The target, an AlpA family transcriptional regulator from Paraburkholderia: MKNAADTATDDIYTLIKIVRVQTMLGLKSRSSVYTKLREDPTFPRPVRVGAHSVAWRLQEVRDYIANLPRAELSGLSGPDQRRAAARGAA

The starting design, a 63-residue minibinder: MSEEDRDNVAALEYYLEVYARSGSEEDRELLRSALRSYRAAGLPPAIVESFERIIAALERRFQ

The two are predicted to dock like this:
Amino acid sequence: MKNAADTATDDIYTLIKIVRVQTMLGLKSRSSVYTKLREDPTFPRPVRVGAHSVAWRLQEVRDYIANLPRAELSGLSGPDQRRAAARGAA
Amino acid sequence: MSEEDRDNVAALEYYLEVYARSGSEEDRELLRSALRSYRAAGLPPAIVESFERIIAALERRFQ
């Protein structure tokens, strides 16, 4: 049986393709993954695998999912987080 | 436009942004290879031509 340490070690060495990233995030299309790449700087970037393809490190995708905020039902952010974080300067 | 076309356009937009930021030969090759593959898969010619123009402009900028 796997334990948590073995699972984490496997995730460090595991590369996954976009369809599995899509499935893990519950997205209906691959374009939604690319939208996350464009719009969310915290979403993990893929790594190059050979000259013509990219893949994601499974551990990074799992970490991203583990750190997703809880739903606030229609758009109010959690209190005060944005106050403390000040908009970045251009 | 098909769902596959939309997915392929989204991919090209991402690869284009990556190349625009890095200017690297590796990112240029990934982008060009993707465009060639999507063209062969049936991505509409007007869309292909739009990406060709943008990529060519970036290639000139980085030379």
């Amino acid at each position: 049986m796997k334990n948590a340490a073995d699972t984490a070690t496997d995730d460090i060495y595991t590369l996954i393709k976009i369809v599995r990233v899509q499935t893990m995030l519950g997205l209906k299309s691959r374009s939604s993954v690319y939208t996350k790449l464009r719009e969310d700087p915290t979403f993990p970037r893929p790594v190059r695998v050979g000259a013509h393809s990219v893949a994601w490190r499974l551990q990074e995708v799992r970490d991203y999912i583990a750190n997703l905020p809880r739903a606030e039902l229609s758009g109010l952010s959690g209190p005060d987080q944005r106050r403390a974080a000040a908009r970045g300067a251009a | 436009m098909s769902e596959e076309d939309r997915d392929n356009v989204a991919a090209l937009e991402y690869y284009l942004e990556v190349y625009a930021r890095s200017g690297s030969e590796e990112d240029r090759e990934l982008l060009r290879s993707a465009l060639r593959s999507y063209r062969a898969a049936g991505l509409p010619p007007a869309i292909v031509e739009s990406f060709e123009r943008i990529i060519a402009a970036l290639e000139r900028r980085f030379q």

The site has two parts. Binder helix 1 lies against a target helix bearing Arg30, Ser31, Tyr34, Leu37 and Arg38. Binder helix 2 meets the strands and loop running from target Arg48 to Val54, with His52 in the loop. All structures and effects on binding here are computed, and none has been tested experimentally. Each variant is built on the best design so far, called the reference, and compared with it.

Are the swaps Arg6→Tyr and Ala10→Trp likely to reinforce the interaction?

Prediction: No, they likely undermine it severely. Binder Ala10 rests against target Ser31 and Tyr34, while Arg6 only grazes Ser31. The variant has no reliable pose. Tryptophan may be too large for that spot, though either swap could be responsible.

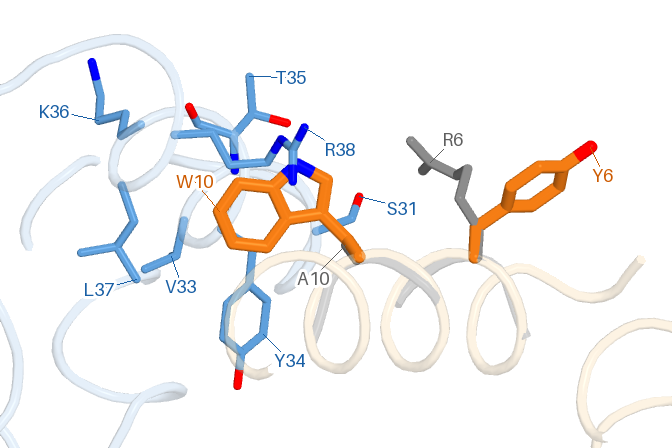
Arg6→Tyr and Ala10→Trp overlaid on the reference pose near target Ser31 and Tyr34, with old side chains gray, new ones orange and target residues blue. Each close-up shows one of several predicted models, with close polar atoms joined by dashes; the description keeps to bonds found in a majority of the models.

Is the Asp7→Phe version a better binder than the reference?

Prediction: No, it is expected to be far poorer. Binder Asp7 lies against target Arg30 and hydrogen-bonds to the side chain and backbone of Ser31. With phenylalanine, no convincing complex forms, perhaps because a bulky ring crowds this polar spot.

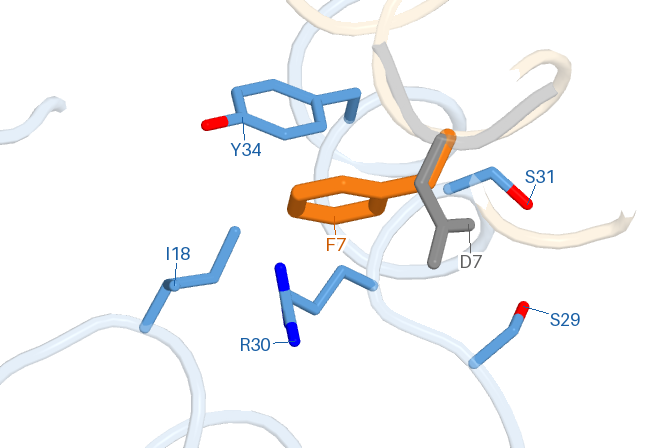
Asp7→Phe overlaid on the reference pose beside target Arg30 and Ser31.

Does Ala34→Leu improve on the reference?

Prediction: Yes, greatly, and this variant becomes the reference. Neither side chain keeps steady contact with the target, but binder Tyr15 now settles against target Tyr34. The benefit seems indirect: leucine may adjust how the binder's own helices fit together.

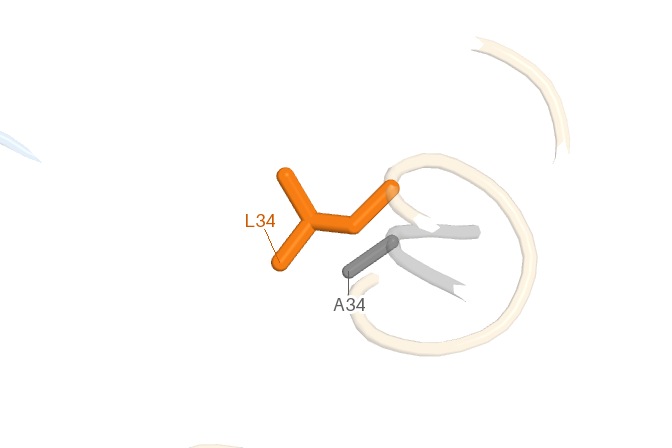
Ala34→Leu, with no target residue near enough to show.

Is Arg6→Asn likely to strengthen the interaction?

Prediction: No, it likely leaves it about as is. Both side chains just brush target Ser31. A salt bridge appears between binder Glu4 and target Arg30 without a clear benefit, and Arg6 stays.

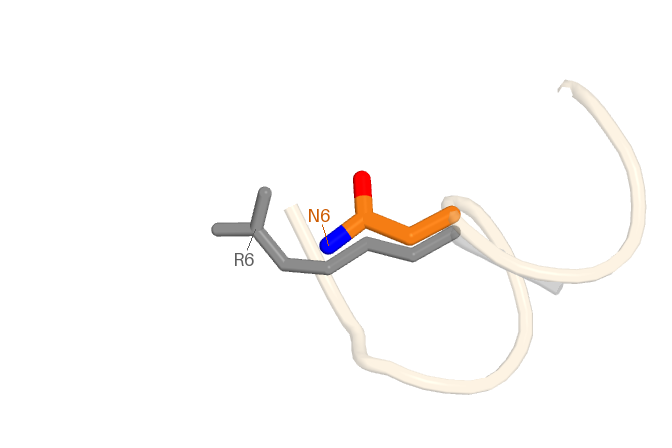
Arg6→Asn, with no target residue in drawing range.

Does Glu29→Tyr make a better binder?

Prediction: No, it is modeled as a poorer one. Binder Glu29 leans on target His52, and tyrosine touches both His52 and Ala51. The wider contact does not explain the decline.

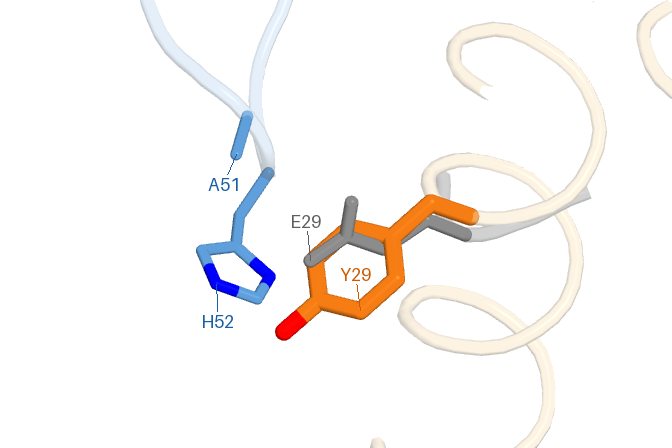
Glu29→Tyr beside target Ala51 and His52.

Is the Glu13→Trp variant an improvement?

Prediction: No, it is roughly equal, so Glu13 stays. The binder trades a salt bridge to target Arg38 for a glancing touch, which suggests that this charge pair contributes little.

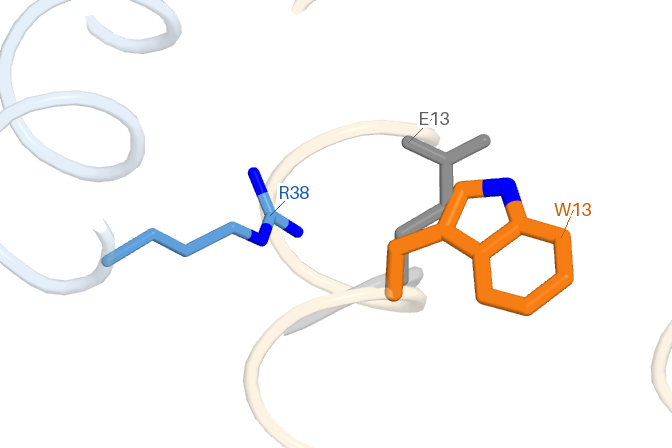
Glu13→Trp next to target Arg38.

Would Ser33→Ile reinforce the interaction?

Prediction: No, it likely weakens it sharply. Binder Ser33 sits against target His52 and hydrogen-bonds to it. Isoleucine is branched and has no hydroxyl, so crowding or the lost bond could explain why the variant finds no dependable pose.

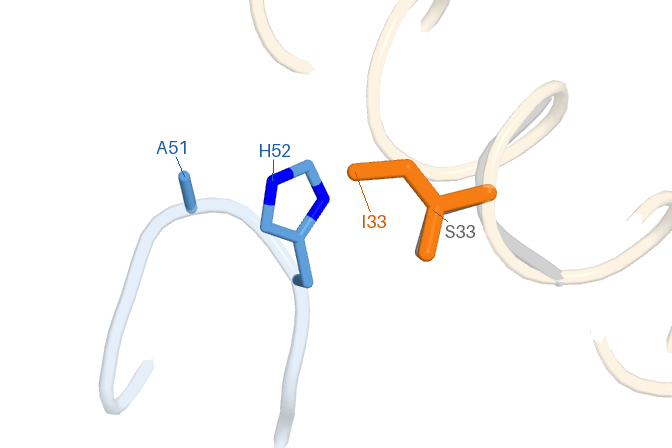
Ser33→Ile placed on the reference pose near target Ala51 and His52.

Is a binder carrying Asp7→Ala and Ala10→Lys better than the reference?

Prediction: No, it is expected to be much poorer. Alanine cannot make Asp7's salt bridge to target Arg30 or its side-chain hydrogen bonds to Ser31. Lysine puts a long, charged chain where Ala10 meets target Ser31 and Tyr34. No credible pose emerges, and the two effects cannot be separated.

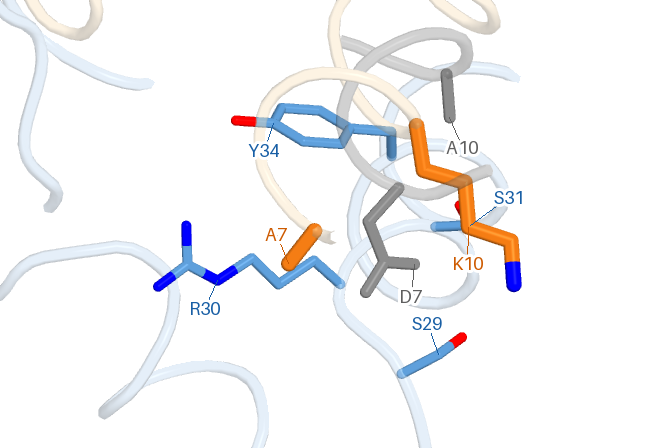
Asp7→Ala and Ala10→Lys with target Arg30, Ser31 and Tyr34.

Do Tyr14→Arg and Glu29→Asp together improve the design?

Prediction: No, they are a large step backward. Binder Tyr14 lies on target Tyr34 and Leu37, and Glu29 on His52, but the variant cannot be placed with confidence. Arginine plausibly suits that greasy patch less than a ring does, although the shorter acid may also matter.

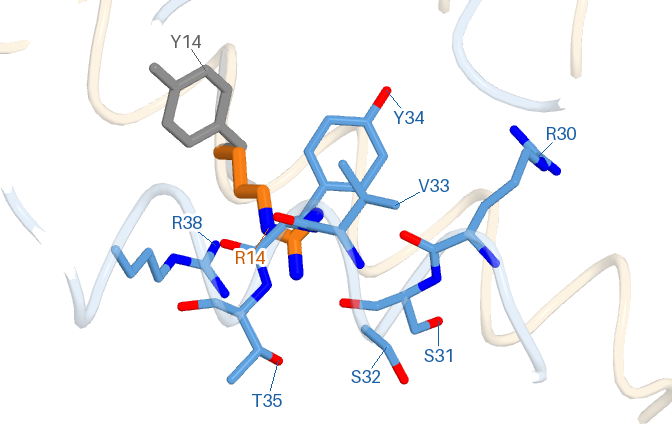
Tyr14→Arg overlaid on the reference pose near target Tyr34 and Arg38.

Are Ala10→Glu and Ala11→Phe likely to strengthen the interaction?

Prediction: No, they likely undermine it badly. Both binder alanines nestle against target Tyr34, and Ala10 also meets Ser31. With both enlarged, there is no trustworthy pose, suggesting that at least one must stay small.

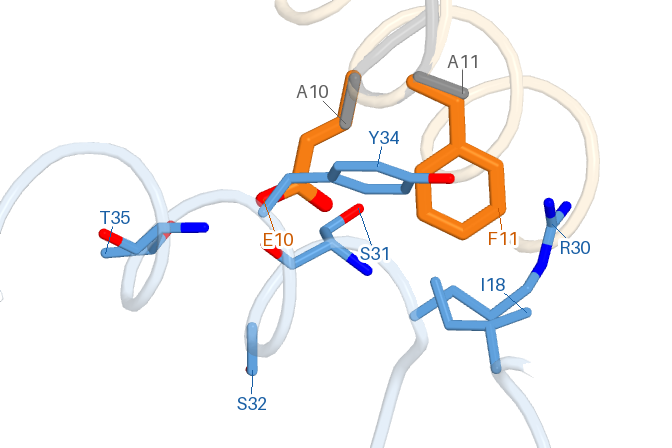
Ala10→Glu and Ala11→Phe placed on the reference pose by target Ser31 and Tyr34.

Do Leu30→Phe and Arg36→Glu make a better binder?

Prediction: Yes, it is modeled as better, and both swaps enter the reference. Binder Leu30 touches only target His52, whereas the broad phenylalanine ring reaches Arg48, Ala51, His52, Ser53 and Val54. Glu36 loses Arg36's faint touch on His52. Binder Leu34 and Ser37 take over from Ser33 in packing against that histidine. This variant alone cannot tell us which swap helps.

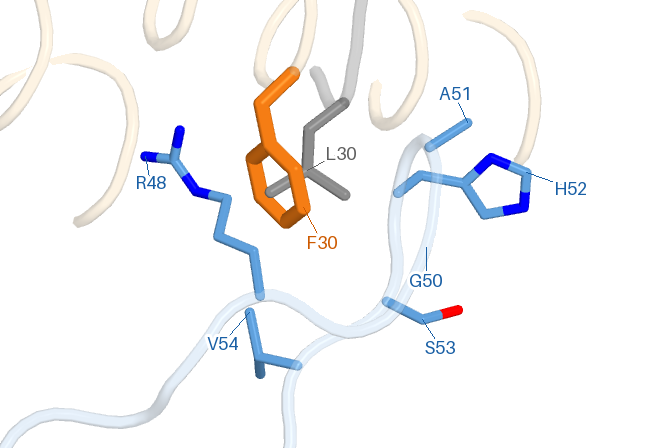
Leu30→Phe among target Arg48, His52 and Val54.

Is Phe30→Leu, with Glu36 retained, an improvement?

Prediction: No, it is a step backward. Leucine reaches only target His52 and Val54, and packing against His52 passes from binder Leu34 and Ser37 back to Ser33. This isolates a benefit from Phe30, probably because its ring covers the loop and strands more fully.

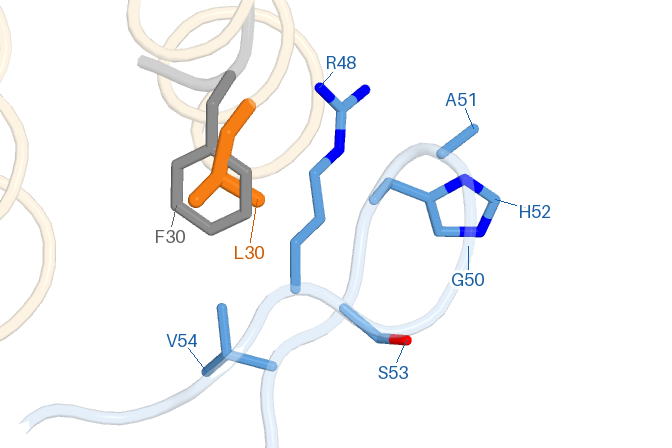
Phe30→Leu beside target Arg48 and Gly50 through Val54.

Is Asp7→Gly likely to reinforce the interaction?

Prediction: Yes, it likely does, and Gly7 joins the reference. Aspartate's salt bridge to target Arg30 and hydrogen bonds to Ser31 disappear. Instead, backbone hydrogen bonds link binder Gly7 to Arg30 and binder Arg6 to Ser31. Removing the side chain may let helix 1 sit closer.

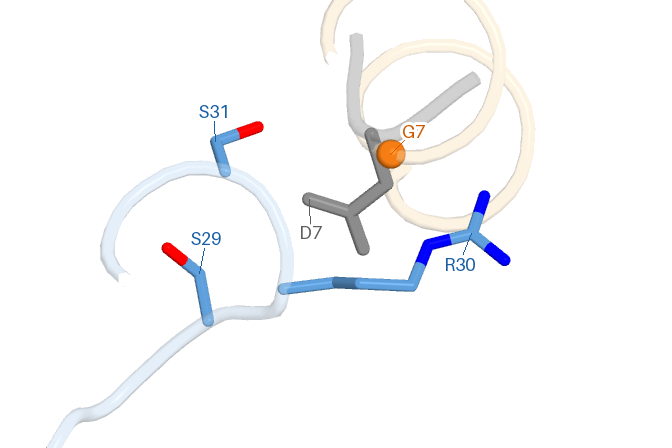
Asp7→Gly near target Ser29, Arg30 and Ser31.

Is the Glu26→Phe version a better binder?

Prediction: No, it is expected to be far poorer. Binder Glu26 forms a salt bridge with target Arg48, which phenylalanine cannot do. The variant lacks a reliable pose, so this pairing may help anchor helix 2.

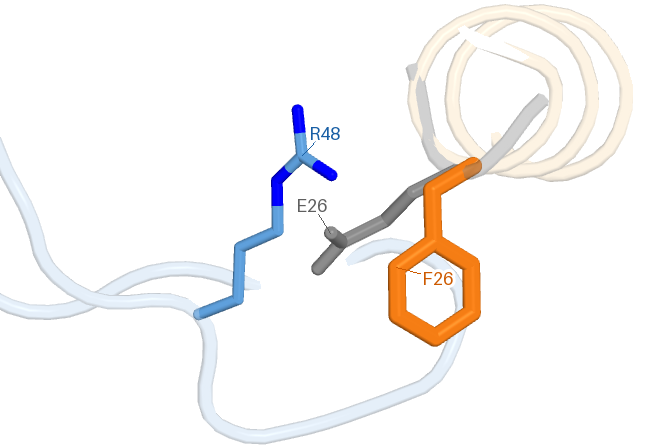
Glu26→Phe overlaid on the reference pose next to target Arg48.

With Gly7 in place, does Phe30→Leu improve on the reference?

Prediction: No, it is again a step backward. Leucine keeps target His52, Ser53 and Val54 but loses Arg48 and Ala51. Binder Asp27 loses its salt bridge to Arg48, and Leu34 and Ser37 leave His52. New contacts from binder Tyr15 to Val54 and Ser33 to His52 apparently do not compensate.

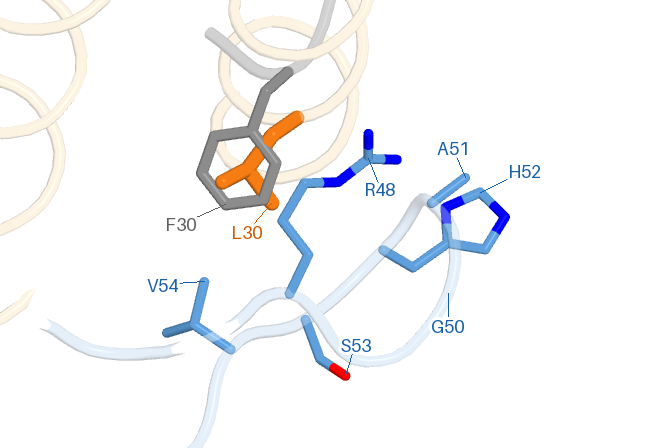
Phe30→Leu with target Arg48, Ala51, His52 and Val54.

Would Tyr15→Lys strengthen the interaction?

Prediction: No, it likely weakens it severely. Binder Tyr15 rests on target Tyr34, and with lysine no convincing complex forms. A flexible, charged chain is probably a poor substitute for the aromatic ring.

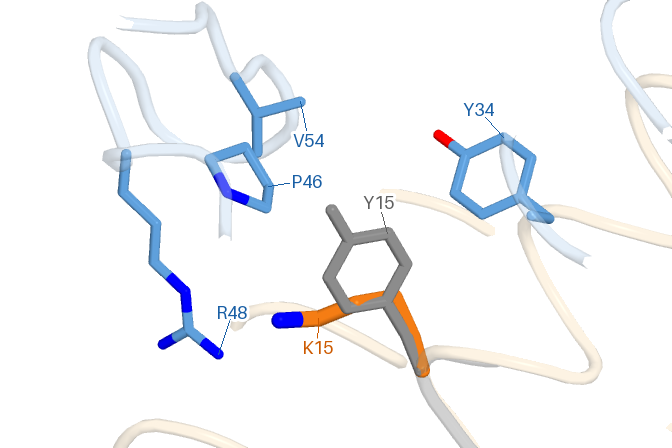
Tyr15→Lys placed on the reference pose near target Tyr34, Arg48 and Val54.

Do Glu4→Arg and Tyr15→Val give a better binder?

Prediction: No, it is modeled as much poorer. Glu4 skims target Arg30, where arginine would bring like charges together, and valine may be too short to replace Tyr15 against target Tyr34. Either could account for the lack of a dependable pose.

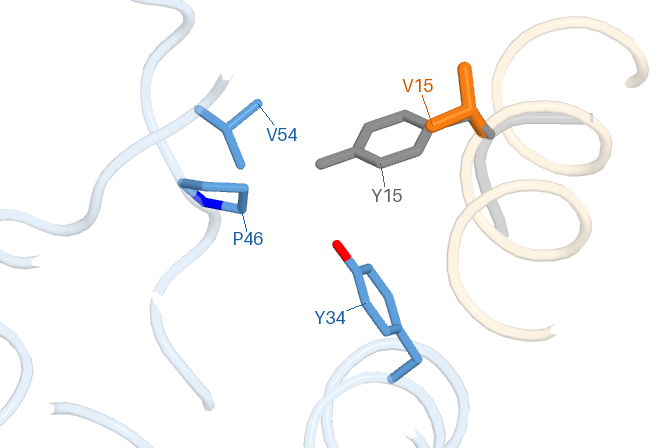
Tyr15→Val overlaid on the reference pose by target Tyr34, Pro46 and Val54.

Is the Leu34→Ser variant an improvement?

Prediction: No, it is a step backward. Binder Leu34 presses against target His52, which serine hardly reaches. Binder Ser37 gains a hydrogen bond to His52, while Tyr15 trades its packing against target Tyr34 for a hydrogen bond and picks up Val54. Hydrophobic bulk here seems worth more than the added polar contacts.

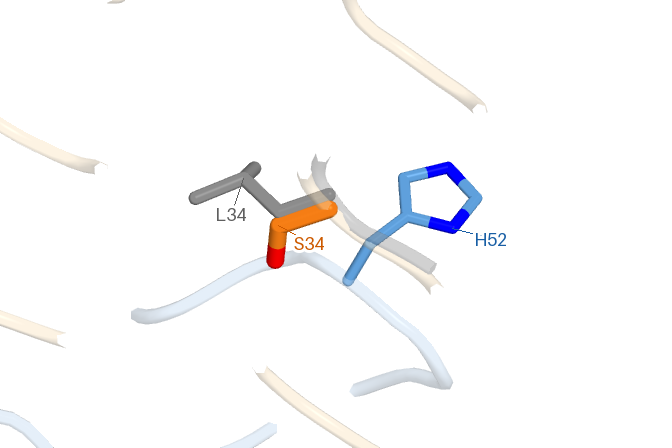
Leu34→Ser beside target His52.

Is Glu4→Gln likely to reinforce the interaction?

Prediction: No, it likely undermines it greatly. Binder Glu4 only grazes target Arg30, glutamine holds no steady contact, and the binder shifts position. The negative charge may help orient helix 1, but so faint a contact does not explain so large a loss.

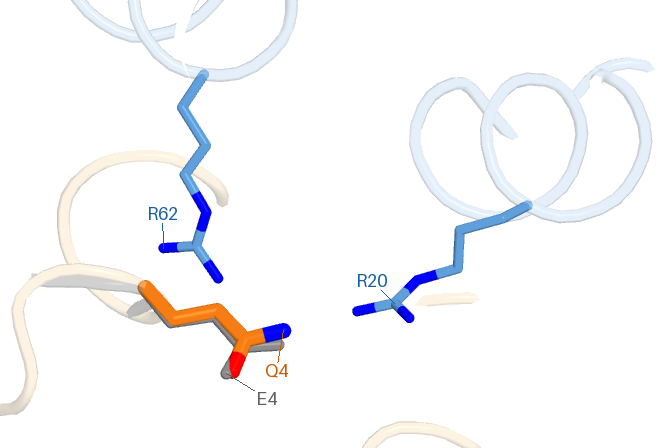
Glu4→Gln near target Arg20 and Arg62, with the old binder overlaid on the new pose.

The best design overall carries Asp7→Gly, Leu30→Phe, Ala34→Leu and Arg36→Glu. It is predicted to be far better than the start, with a confidently modeled interface.

Its sequence: MSEEDRGNVAALEYYLEVYARSGSEEDREFLRSLLESYRAAGLPPAIVESFERIIAALERRFQ

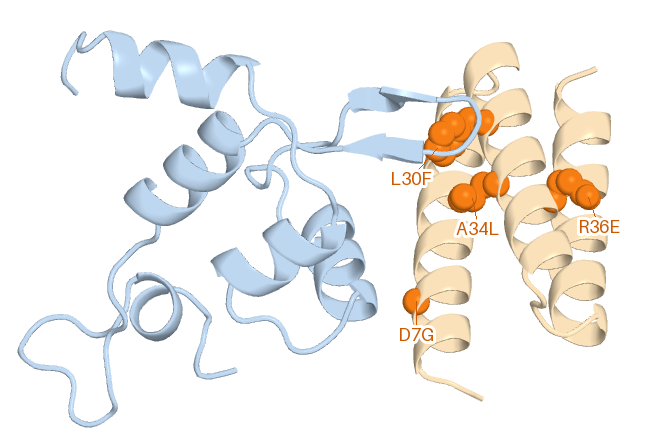
The final complex, with the target pale blue, the binder pale orange and side chains that differ from the start as orange spheres.

Along the target helix, the predictions favor small binder residues followed by aromatic ones. Gly7 and Arg6 make backbone hydrogen bonds to target Arg30 and Ser31, and Asn8 adds a hydrogen bond to Arg30. Ala10, Ala11, Tyr14 and Tyr15 gather around target Tyr34. Glu4 is best left acidic despite its slight contact.

Along the strands and loop, they favor acidic Glu26 and Asp27 facing target Arg48, and a broad aromatic ring at binder position 30. Target His52 is served by a small hydrogen-bonding Ser33, a hydrophobic Leu34 and packing from Ser37.

The predictions argue against bulky hydrophobic residues at binder positions 7, 26 and 33, tyrosine at 29, lysine at 15, and smaller side chains at 30 or 34. Enlarging Ala10 or Ala11 or replacing Tyr14 also looks risky, although that evidence comes only from paired swaps.